Mutating a minibinder against the immunity protein MXAN-0049 domain

The target is the Immunity MXAN-0049 protein domain-containing protein from Flavobacteriales.

Target sequence: MKYYKLKMKRRFEEEDKVLGHANGEFVPNGAFYFDRIGEGEIIENAPVFDYFHLQSFGEEKDWEWRLQDVHGYMGEYPTHCIWYISDKLKTLLENFKIAPKYHFYETRLLYKGEKLKYWIFQFPIDYFLNVNYEKSFFSIPNENILLNFRNREEFLSVFRAEYRRTKKKLVTKTICFTDSYDLLANNIDILCSERLKQSIEENNIAGFEFSELDYEVVVG

Starting binder sequence: MSELQLRQLLSDLFQLASQLKQIIKRIIKTDDEEKNFFYRLEFDKALEEFSELFKEFIKAAKER

In silico complex, binder last:
């Protein structure tokens, strides 16, 4: 299965709007819920978070915020929630296999005097948990030696030591995931299957950009 | 560079600063050494992005 890096688009040519990001400062009891969600708790019976608004720097209200299907966050929001997404994108994602723990929290986005249905996408970063290490290969930056590890503990021991010494991550050459997901993480990279990428493009989901990987992805 | 493009760069910088703030709060709060390490990786990545955008903003601001 082919994978791409998936990122929120930050650059727009000849744009007359500013990309705003979701701020939940007016959500009643927001800090209580956002702190729990940010620590990884899935809250099954969370209220509808009413409301978020788009913000950039300052409190400007004299220009138009760019509204799209994916936004980031600023101000008051939960960590571990990578995107603030439209109902259109949330509905699309429900048709795909998302790895391995995630949740959607219903919100209202106040935009031009109307409340729109948008969602907090809780997607905890999966730091090397779904990896078959015996089938994965890494290297130390600028070294031409392949490293293969028996398990996660051995991988993390080497990765941590090298990162503390050089501030450079181990280079992924081949990563073998234990299952075939359409949306997953490798380190802090978010990976998207070709199937999901095509659906995003075909449905005109606004606000993502895709890039090629410089390493091999296998499943098994 | 247009005024809107400069505002977009500032919007990106503020968003990354908010992200850095939240990651620091997680680093300070957690006693788990493995989680703390991963939060520090997140911080270093976000700081690199912030630094790159900040250089771009400074260049654009000087050209006006």
């Amino acid at each position: 299965m082919k994978y791409y890096k998936l990122k929120m688009k930050r650059r727009f040519e000849e744009e007359d709007k500013v990309l705003g990001h979701a701020n939940g400062e007016f959500v009643p009891n927001g800090a209580f819920y956002f702190d729990r969600i940010g620590e990884g708790e899935i809250i099954e019976n969370a209220p509808v978070f009413d409301y978020f608004h788009l913000q950039s720097f300052g409190e400007e209200k004299d220009w138009e915020w760019r509204l799209q299907d994916v936004h980031g966050y600023m101000g008051e929001y939960p960590t571990h929630c990578i995107w603030y997404i439209s109902d259109k994108l949330k509905t699309l994602l429900e048709n795909f296999k998302i790895a391995p723990k995630y949740h959607f929290y219903e919100t209202r986005l106040l935009y031009k005097g109307e409340k729109l249905k948008y969602w907090i996408f809780q997607f905890p970063i999966d730091y090397f948990l779904n990896v078959n290490y015996e089938k994965s290969f890494f290297s130390i930056p600028n070294e031409n030696i392949l490293l293969n590890f028996r398990n996660r503990e051995e991988f993390l021991s080497v990765f941590r030591a090298e990162y503390r010494r050089t501030k450079k991550k181990l280079v992924t050459k081949t990563i073998c995931f234990t299952d075939s997901y359409d949306l997953l993480a490798n380190n802090i990279d978010i990976l998207c299957s070709e199937r999901l990428k095509q659906s995003i493009e075909e449905n005109n989901i606004a606000g993502f950009e895709f890039s090629e990987l410089d390493y091999e992805v296998v499943v098994g | 560079m247009s005024e809107l493009q400069l505002r977009q760069l500032l919007s990106d910088l503020f968003q990354l600063a908010s992200q850095l703030k939240q990651i620091i709060k997680r680093i300070i709060k957690t006693d788990d050494e493995e989680k703390n390490f991963f939060y520090r990786l997140e911080f270093d990545k976000a700081l690199e992005e912030f630094s790159e955008l900040f250089k771009e903003f400074i260049k654009a601001a000087k050209e006006r």

All structures and outcomes here come from computational predictions of the binding interface, not from measurements.

Q: What does Leu16Phe + Leu41Phe + Lys45Phe do to the binder?

A: Predicted affinity is about the same as for the parent sequence, meaning the best design so far, so the mutations are not kept. Phe16, in the first helix, still rests on the target's Arg10, and Phe45, in the second, on its Ile188. Phe41 keeps leucine's contacts with the target's Phe159 and Tyr163 and also reaches Tyr127, Lys169, Asn187 and Ile188. This patch seems to have room for a ring, though the wider contact brings no net gain.

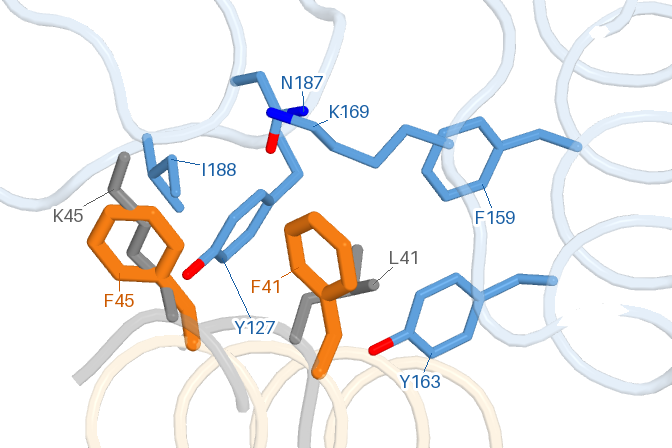
Leu41Phe and Lys45Phe near the target's Tyr127, Phe159, Tyr163 and Ile188, with old side chains gray, new ones orange and target residues blue. Dashes in these pictures mark polar contacts in a single prediction; only those that persist from model to model count as bonds in the text.

Q: How does Gln15Ile + Phe38Leu compare?

A: It scores level with the parent sequence and is set aside. Ile15 cannot make glutamine's hydrogen bond to the target's Arg10, but it stays against His21 and adds Met74. In the second helix, the smaller Leu38 still meets the target's Tyr127 and Phe128 but no longer Leu156. The gains and losses may cancel.

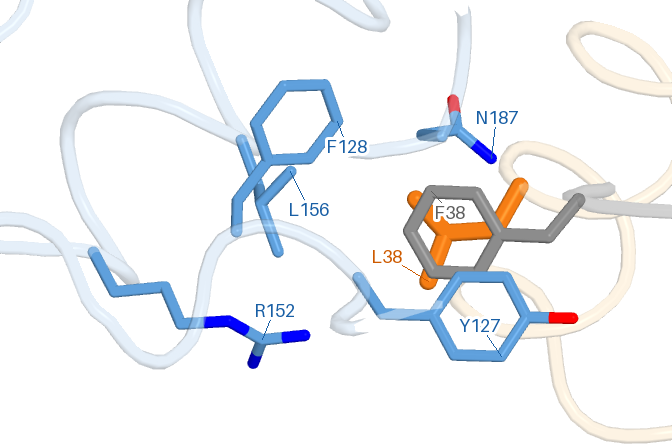
Phe38Leu with the target's Tyr127, Phe128 and Leu156.

Q: What happens with Leu9Gln + Gln15His, both in the first helix?

A: Predicted binding hardly changes, and the parent sequence stays. Position 9 only grazes the target's Arg11 with either side chain. His15 lies against the target's His21, Gly72 and Tyr73, exchanging a hydrogen bond to Arg10 for one to the Tyr73 backbone. The binder's Asp12 also loses its salt bridge to that arginine, which may offset the new contacts.

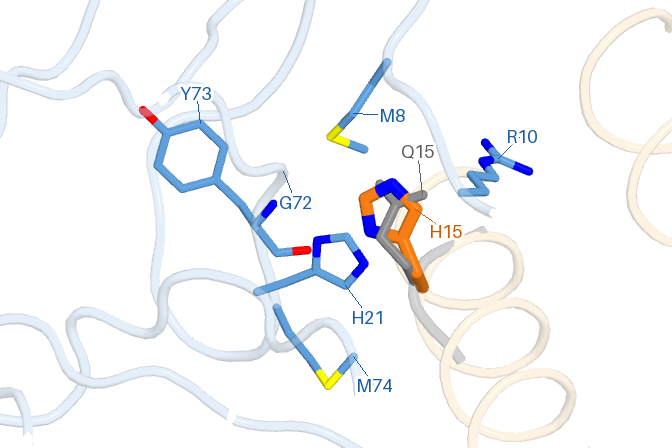
Gln15His among the target's Arg10, His21, Gly72 and Tyr73.

Q: What about Leu10Ile + Glu56Trp?

A: The variant is expected to bind about as well as the parent sequence and is not adopted. Ile10 takes over leucine's hydrophobic contact with the target's Phe57. Trp56, late in the second helix, lies against the target's Arg11 without glutamate's salt bridge, suggesting that this charge pair is replaceable.

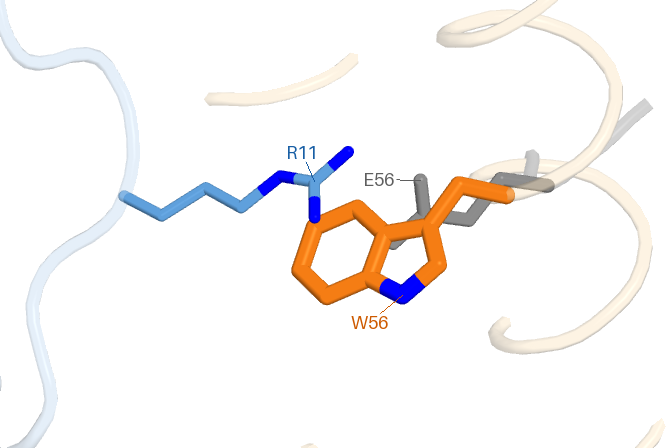
Glu56Trp beside the target's Arg11.

Q: How does Leu9Phe + Leu16Asp + Phe38Asp fare?

A: Predicted affinity holds steady, so nothing is carried forward. Phe9 makes fuller contact with the target's Arg11, and Asp16 forms a salt bridge with Arg10, which leucine simply leaned on. Asp38 gives up the target's Tyr127, Phe128 and Leu156 for a salt bridge with Arg160. The nearby arginines probably explain how acids can stand in for hydrophobic residues.

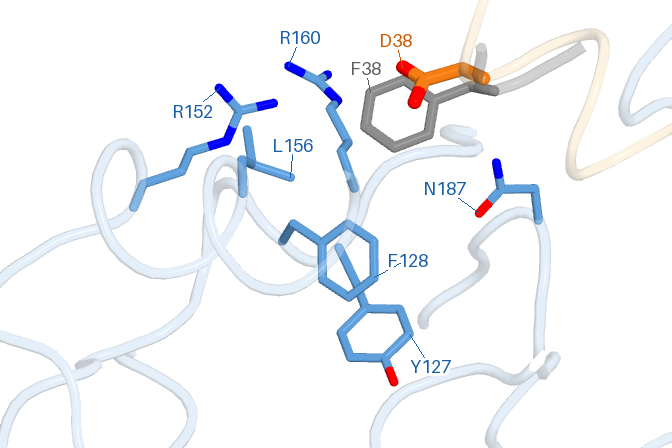
Phe38Asp with the target's Tyr127, Phe128, Leu156 and Arg160.

Q: What is the effect of Phe14Leu + Gln22Arg + Glu34Asp?

A: There is no clear change in predicted binding, and the parent sequence is retained. Leu14 preserves the contact with the target's Phe57. Arg22 stays against the target's Tyr77 and Thr79, adding a salt bridge to Glu76 and hydrogen bonds to the Gly75 and Tyr77 backbone. Asp34, early in the second helix, switches its salt bridge from the target's Arg152 to Arg160. The contacts do not explain why the extra bonds yield nothing.

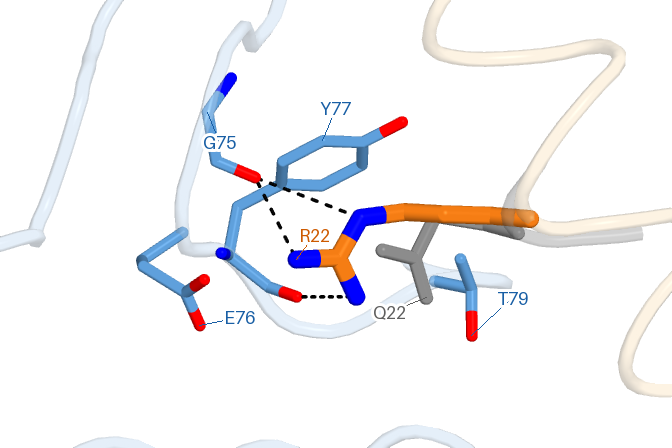
Gln22Arg along the target's Gly75, Glu76, Tyr77 and Thr79.

Q: Where does Leu10Phe + Asp44Met land?

A: It scores about even with the parent sequence and is dropped. Phe10 sits against the target's Phe57, as leucine and isoleucine do, so this spot appears to accept varied hydrophobic shapes. Met44, in the second helix, loses aspartate's hydrogen bond to the target's Tyr163 and only brushes that residue, at no evident net cost.

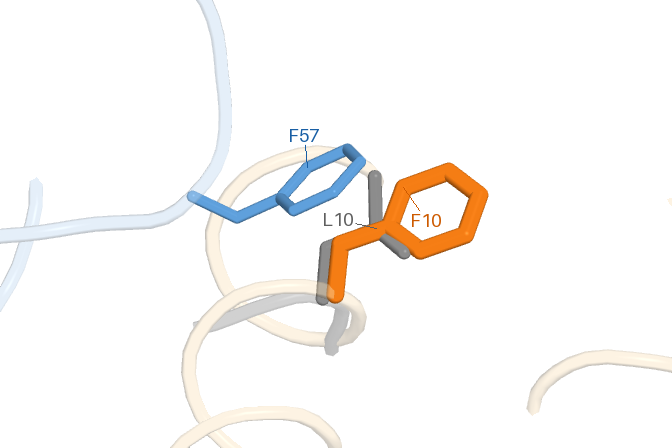
Leu10Phe beside the target's Phe57.

Q: What does Asp12Asn + Phe38Met do?

A: This variant is predicted to bind more tightly and becomes the parent sequence. Neutral Asn12 stays against the target's Arg10 but trades the salt bridge for a hydrogen bond to its backbone. Met38 contacts the target's Phe128 and Leu156, leaving Tyr127 in this model, and the binder's Gln8 gains the target's Phe12. Flexible methionine may settle into its hydrophobic patch more easily than a ring, but either mutation could be responsible.

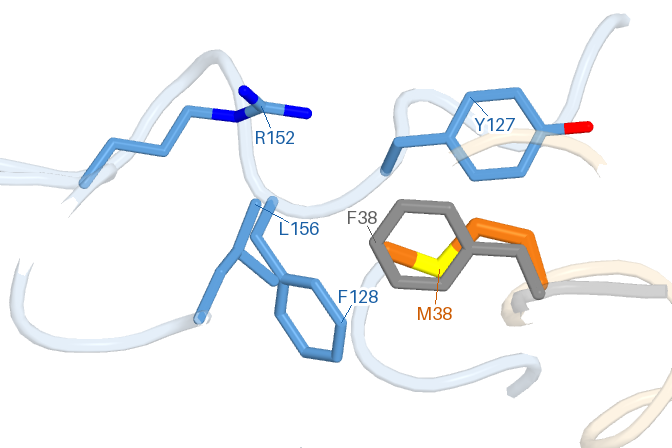
Phe38Met near the target's Tyr127, Phe128 and Leu156.

Q: What follows from Gln8Met + Glu42Leu?

A: Predicted affinity is essentially unchanged, and neither mutation is kept. Met8 spreads over the target's Phe12, Lys17, Val18 and Leu19 but loses glutamine's hydrogen bond to the Leu19 backbone. In the second helix, Leu42 rests on the target's His80 and Tyr127, which glutamate only skims in the parent's model. Added nonpolar contact may just balance the lost bond.

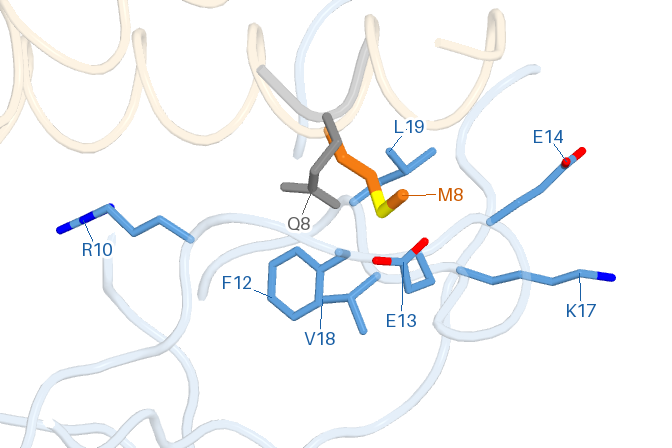
Gln8Met with the target's Phe12, Lys17, Val18 and Leu19.

Q: How does Gln22Asn + Glu34Asp + Lys45Gln perform?

A: Predicted affinity increases, and all three mutations enter the parent sequence. Asn22 remains against the target's Tyr77 and Thr79 and adds a hydrogen bond to Tyr77. Asp34 pairs with both Arg152 and Arg160 of the target, where glutamate pairs only with Arg152, and the neighbouring binder residue Glu33 also engages Arg160. Gln45 still touches the target's Ile188, though it loses lysine's hydrogen bond to that backbone and its salt bridge to Asp189. The shorter side chains at 22 and 34 may place their polar groups better, but Glu34Asp also appeared in an earlier variant with no gain, so the credit belongs to the set.

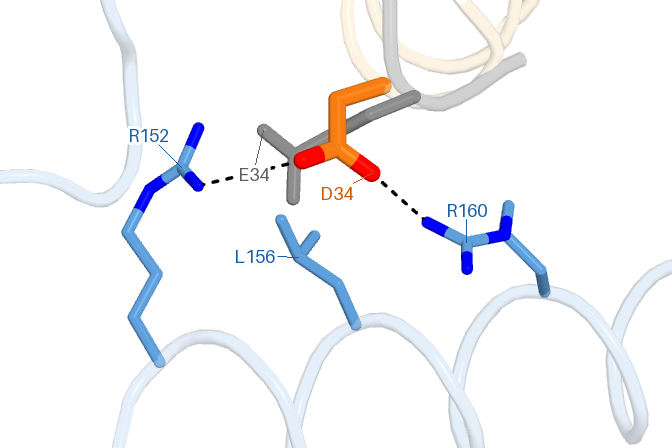
Glu34Asp with the target's Arg152, Leu156 and Arg160.

Q: What comes of Arg7Ala + Phe14Tyr + Ile24Ala, all in the first helix?

A: The variant is expected to be neither a stronger nor a weaker binder, and the parent sequence stands. Ala7 gives up the target's Phe57 and a salt bridge to Glu60, touching Trp63 instead. Tyr14 moves from the target's Phe57 to Met74, while position 24 has no lasting target contact either way. Arg7's salt bridge therefore looks dispensable.

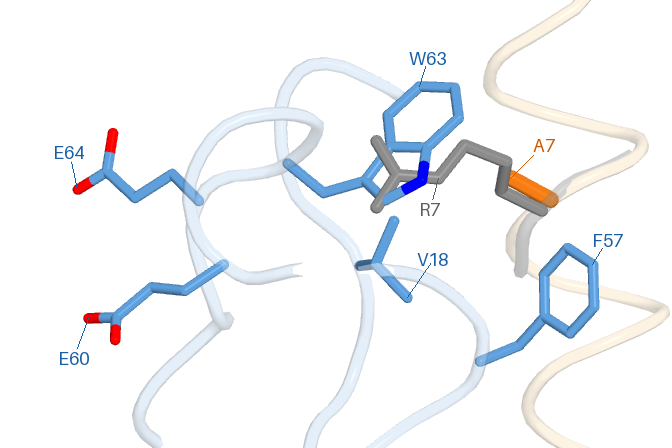
Arg7Ala near the target's Phe57, Glu60 and Trp63.

Q: And Phe14Tyr + Glu42Phe?

A: Predicted binding is weaker, so the variant is discarded. Tyr14 keeps the target's Phe57 and adds Ser56 and Met74. Glu42 hydrogen-bonds to the target's His80 and Tyr127 in the current parent, whereas Phe42 makes neither bond and lies against Tyr127 and Ile188. The binder's Gln8 and Glu33 also lose polar contacts. Since Tyr14 was tolerated before, Phe42 is the likelier cause. Leucine was tolerated there in the previous parent, so the ring's bulk may matter more than the missing bonds.

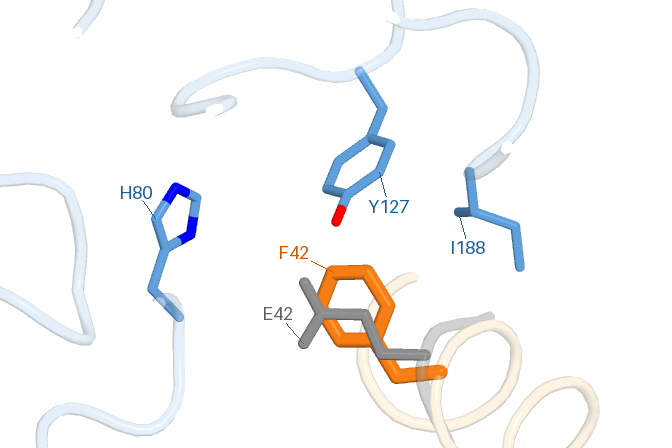
Glu42Phe with the target's His80, Tyr127 and Ile188.

Q: What happens with Leu4Ile + Asp34Glu?

A: It scores much like the parent sequence, which is kept. Ile4, near the binder's N-terminus, shifts from the target's Asp16 to Glu15. Glu34 holds the salt bridge to the target's Arg152, loses the one to Arg160 and comes near the like-charged Asp126. Aspartate looks the neater fit, yet this reversal suggests that it does not account for the earlier gain by itself.

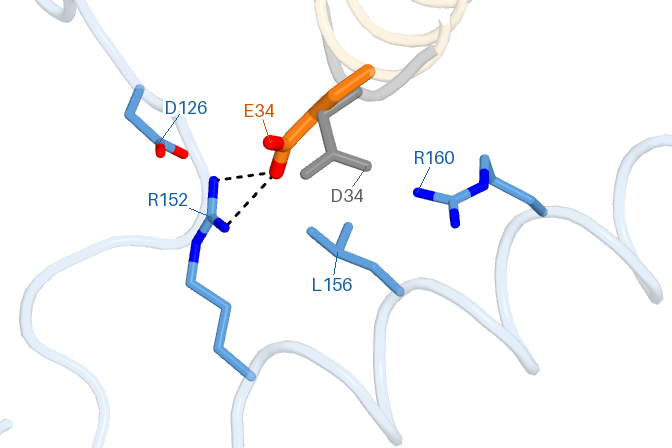
Asp34Glu among the target's Asp126, Arg152, Leu156 and Arg160.

Q: How does Leu4Ile + Phe14Tyr + Leu53Ile turn out?

A: Predicted affinity stays about where it was, and the mutations are left behind. Ile4 touches the target's Glu15 as well as Asp16, and Tyr14 again meets Ser56, Phe57 and Met74. Ile53, in the second helix, is as marginal to the target's Arg10 and Arg11 as leucine. Another neutral result with Tyr14 strengthens the case against Phe42.

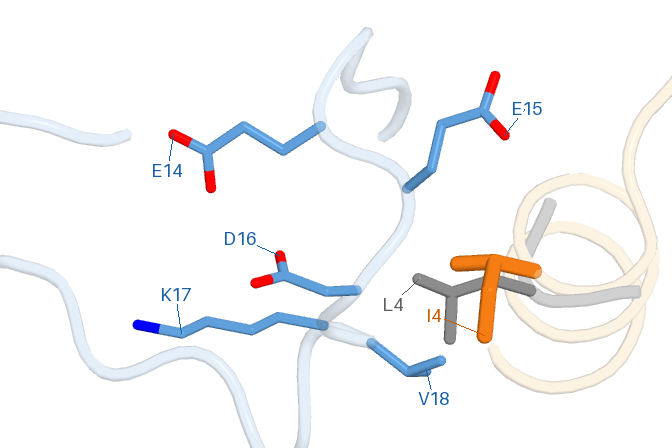
Leu4Ile beside the target's Glu15 and Asp16.

Q: What does Ser11Glu + Leu41Met do?

A: The variant is predicted to bind more weakly and is not kept. Ser11 touches the target's Phe57 and hydrogen-bonds to Ser56 and the Leu19 backbone. Glu11 retains only the Ser56 bond and presses against Val18 and Ser56, while the binder's Arg7 and Leu10 also lose the target's Phe57. Met41 keeps the target's Phe128, Phe159 and Ile188 but exchanges Lys169 for Tyr163. A long, charged residue at 11 may crowd a close-fitting spot, although Met41 could contribute too.

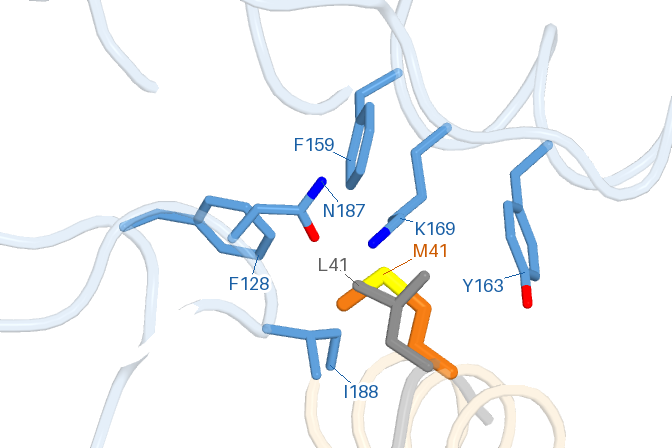
Leu41Met with the target's Phe128, Phe159, Tyr163, Lys169 and Ile188.

Q: What about Leu41Val + Leu53Ala?

A: Predicted affinity decreases sharply, and the parent sequence remains. Val41 touches the target's Phe159, Tyr163 and Lys169 but no longer reaches Phe128 or Ile188. Ala53 loses an already faint contact with the target's Arg10 and Arg11. Farther away, the binder's Gln15 and Ser18 lose hydrogen bonds to the target backbone. Valine probably underfills a patch that accepts leucine or phenylalanine, but Ala53 might also loosen the packing between the binder's helices, and the two effects cannot be separated.

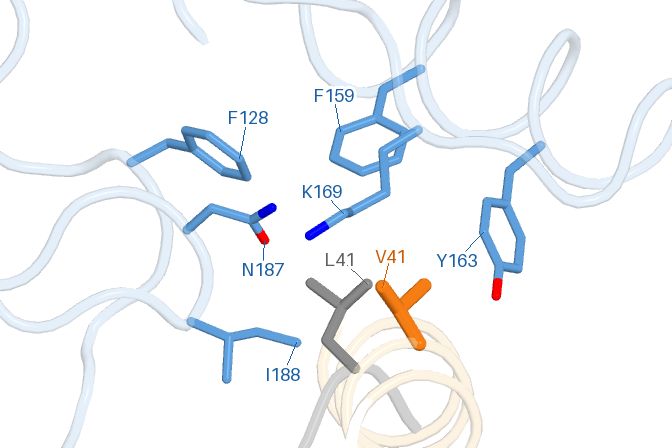
Leu41Val with the target's Phe128, Phe159, Tyr163, Lys169 and Ile188.

Q: How does Ser18Thr + Glu33Asp + Phe37Val compare?

A: It scores below the parent sequence and is set aside. Thr18 rests on the target's Tyr77, abandoning serine's contact with Met74 and its hydrogen bond to the Gly75 backbone. The shorter Asp33 keeps a salt bridge to the target's Arg164 but loses Arg160. Val37 still touches the target's Phe159 and Arg160 but falls short of Leu156 and Tyr163. Each mutation gives something up, so any of them could contribute.

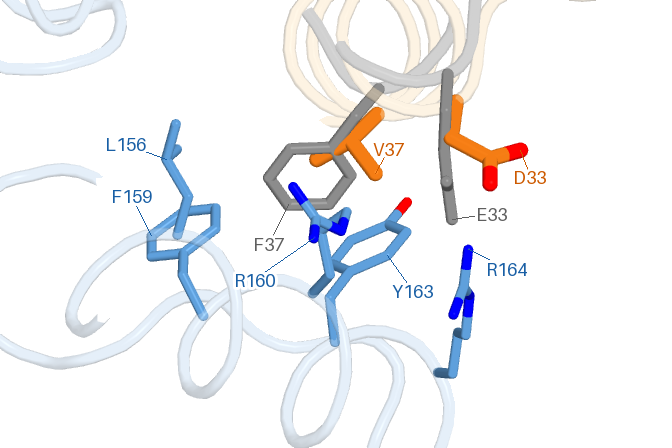
Phe37Val and Glu33Asp facing the target's Leu156, Phe159, Arg160, Tyr163 and Arg164.

Q: Which design is best overall?

A: It is the one carrying Asp12Asn + Gln22Asn + Glu34Asp + Phe38Met + Lys45Gln. It is predicted to bind far more tightly than the starting binder, and its interface is modelled with confidence.

Final binder sequence: MSELQLRQLLSNLFQLASQLKNIIKRIIKTDDEDKNFMYRLEFDQALEEFSELFKEFIKAAKER

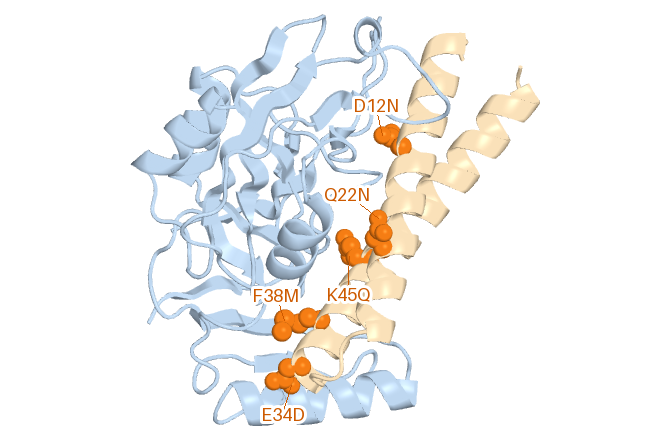
The final complex, with the target pale blue, the binder pale orange and the side chains that differ from the start as orange spheres.

Q: What does this target want from a binder?

A: On the binder's second helix, the predictions favor sizeable hydrophobic residues against the target's Phe128, Leu156, Phe159, Tyr163 and Ile188: phenylalanine at 37, methionine at 38 and leucine at 41, where phenylalanine is also tolerated. Beside them, acidic residues at 33 and 34 meet the target's Arg152, Arg160 and Arg164. The binder's Glu42 bonds to the target's His80 and Tyr127, and its Gln45 rests on Ile188.

On the first helix, the predictions favor compact polar residues. Ser11, Asn12 and Ser18 hydrogen-bond to the target's backbone at Leu19, Arg10 and Gly75, and Asn22 bonds to its Tyr77. Binder positions 10 and 14, near the target's Phe57, accept several hydrophobic or aromatic side chains.

The predictions argue against shrinking binder positions 37, 41 or 53, enlarging the serines at 11 and 18, shortening Glu33 or placing phenylalanine at 42, though each was tested only alongside other mutations. Extra contacts or salt bridges often leave predicted affinity unchanged, so how well a side chain fits appears to matter more than how much it touches.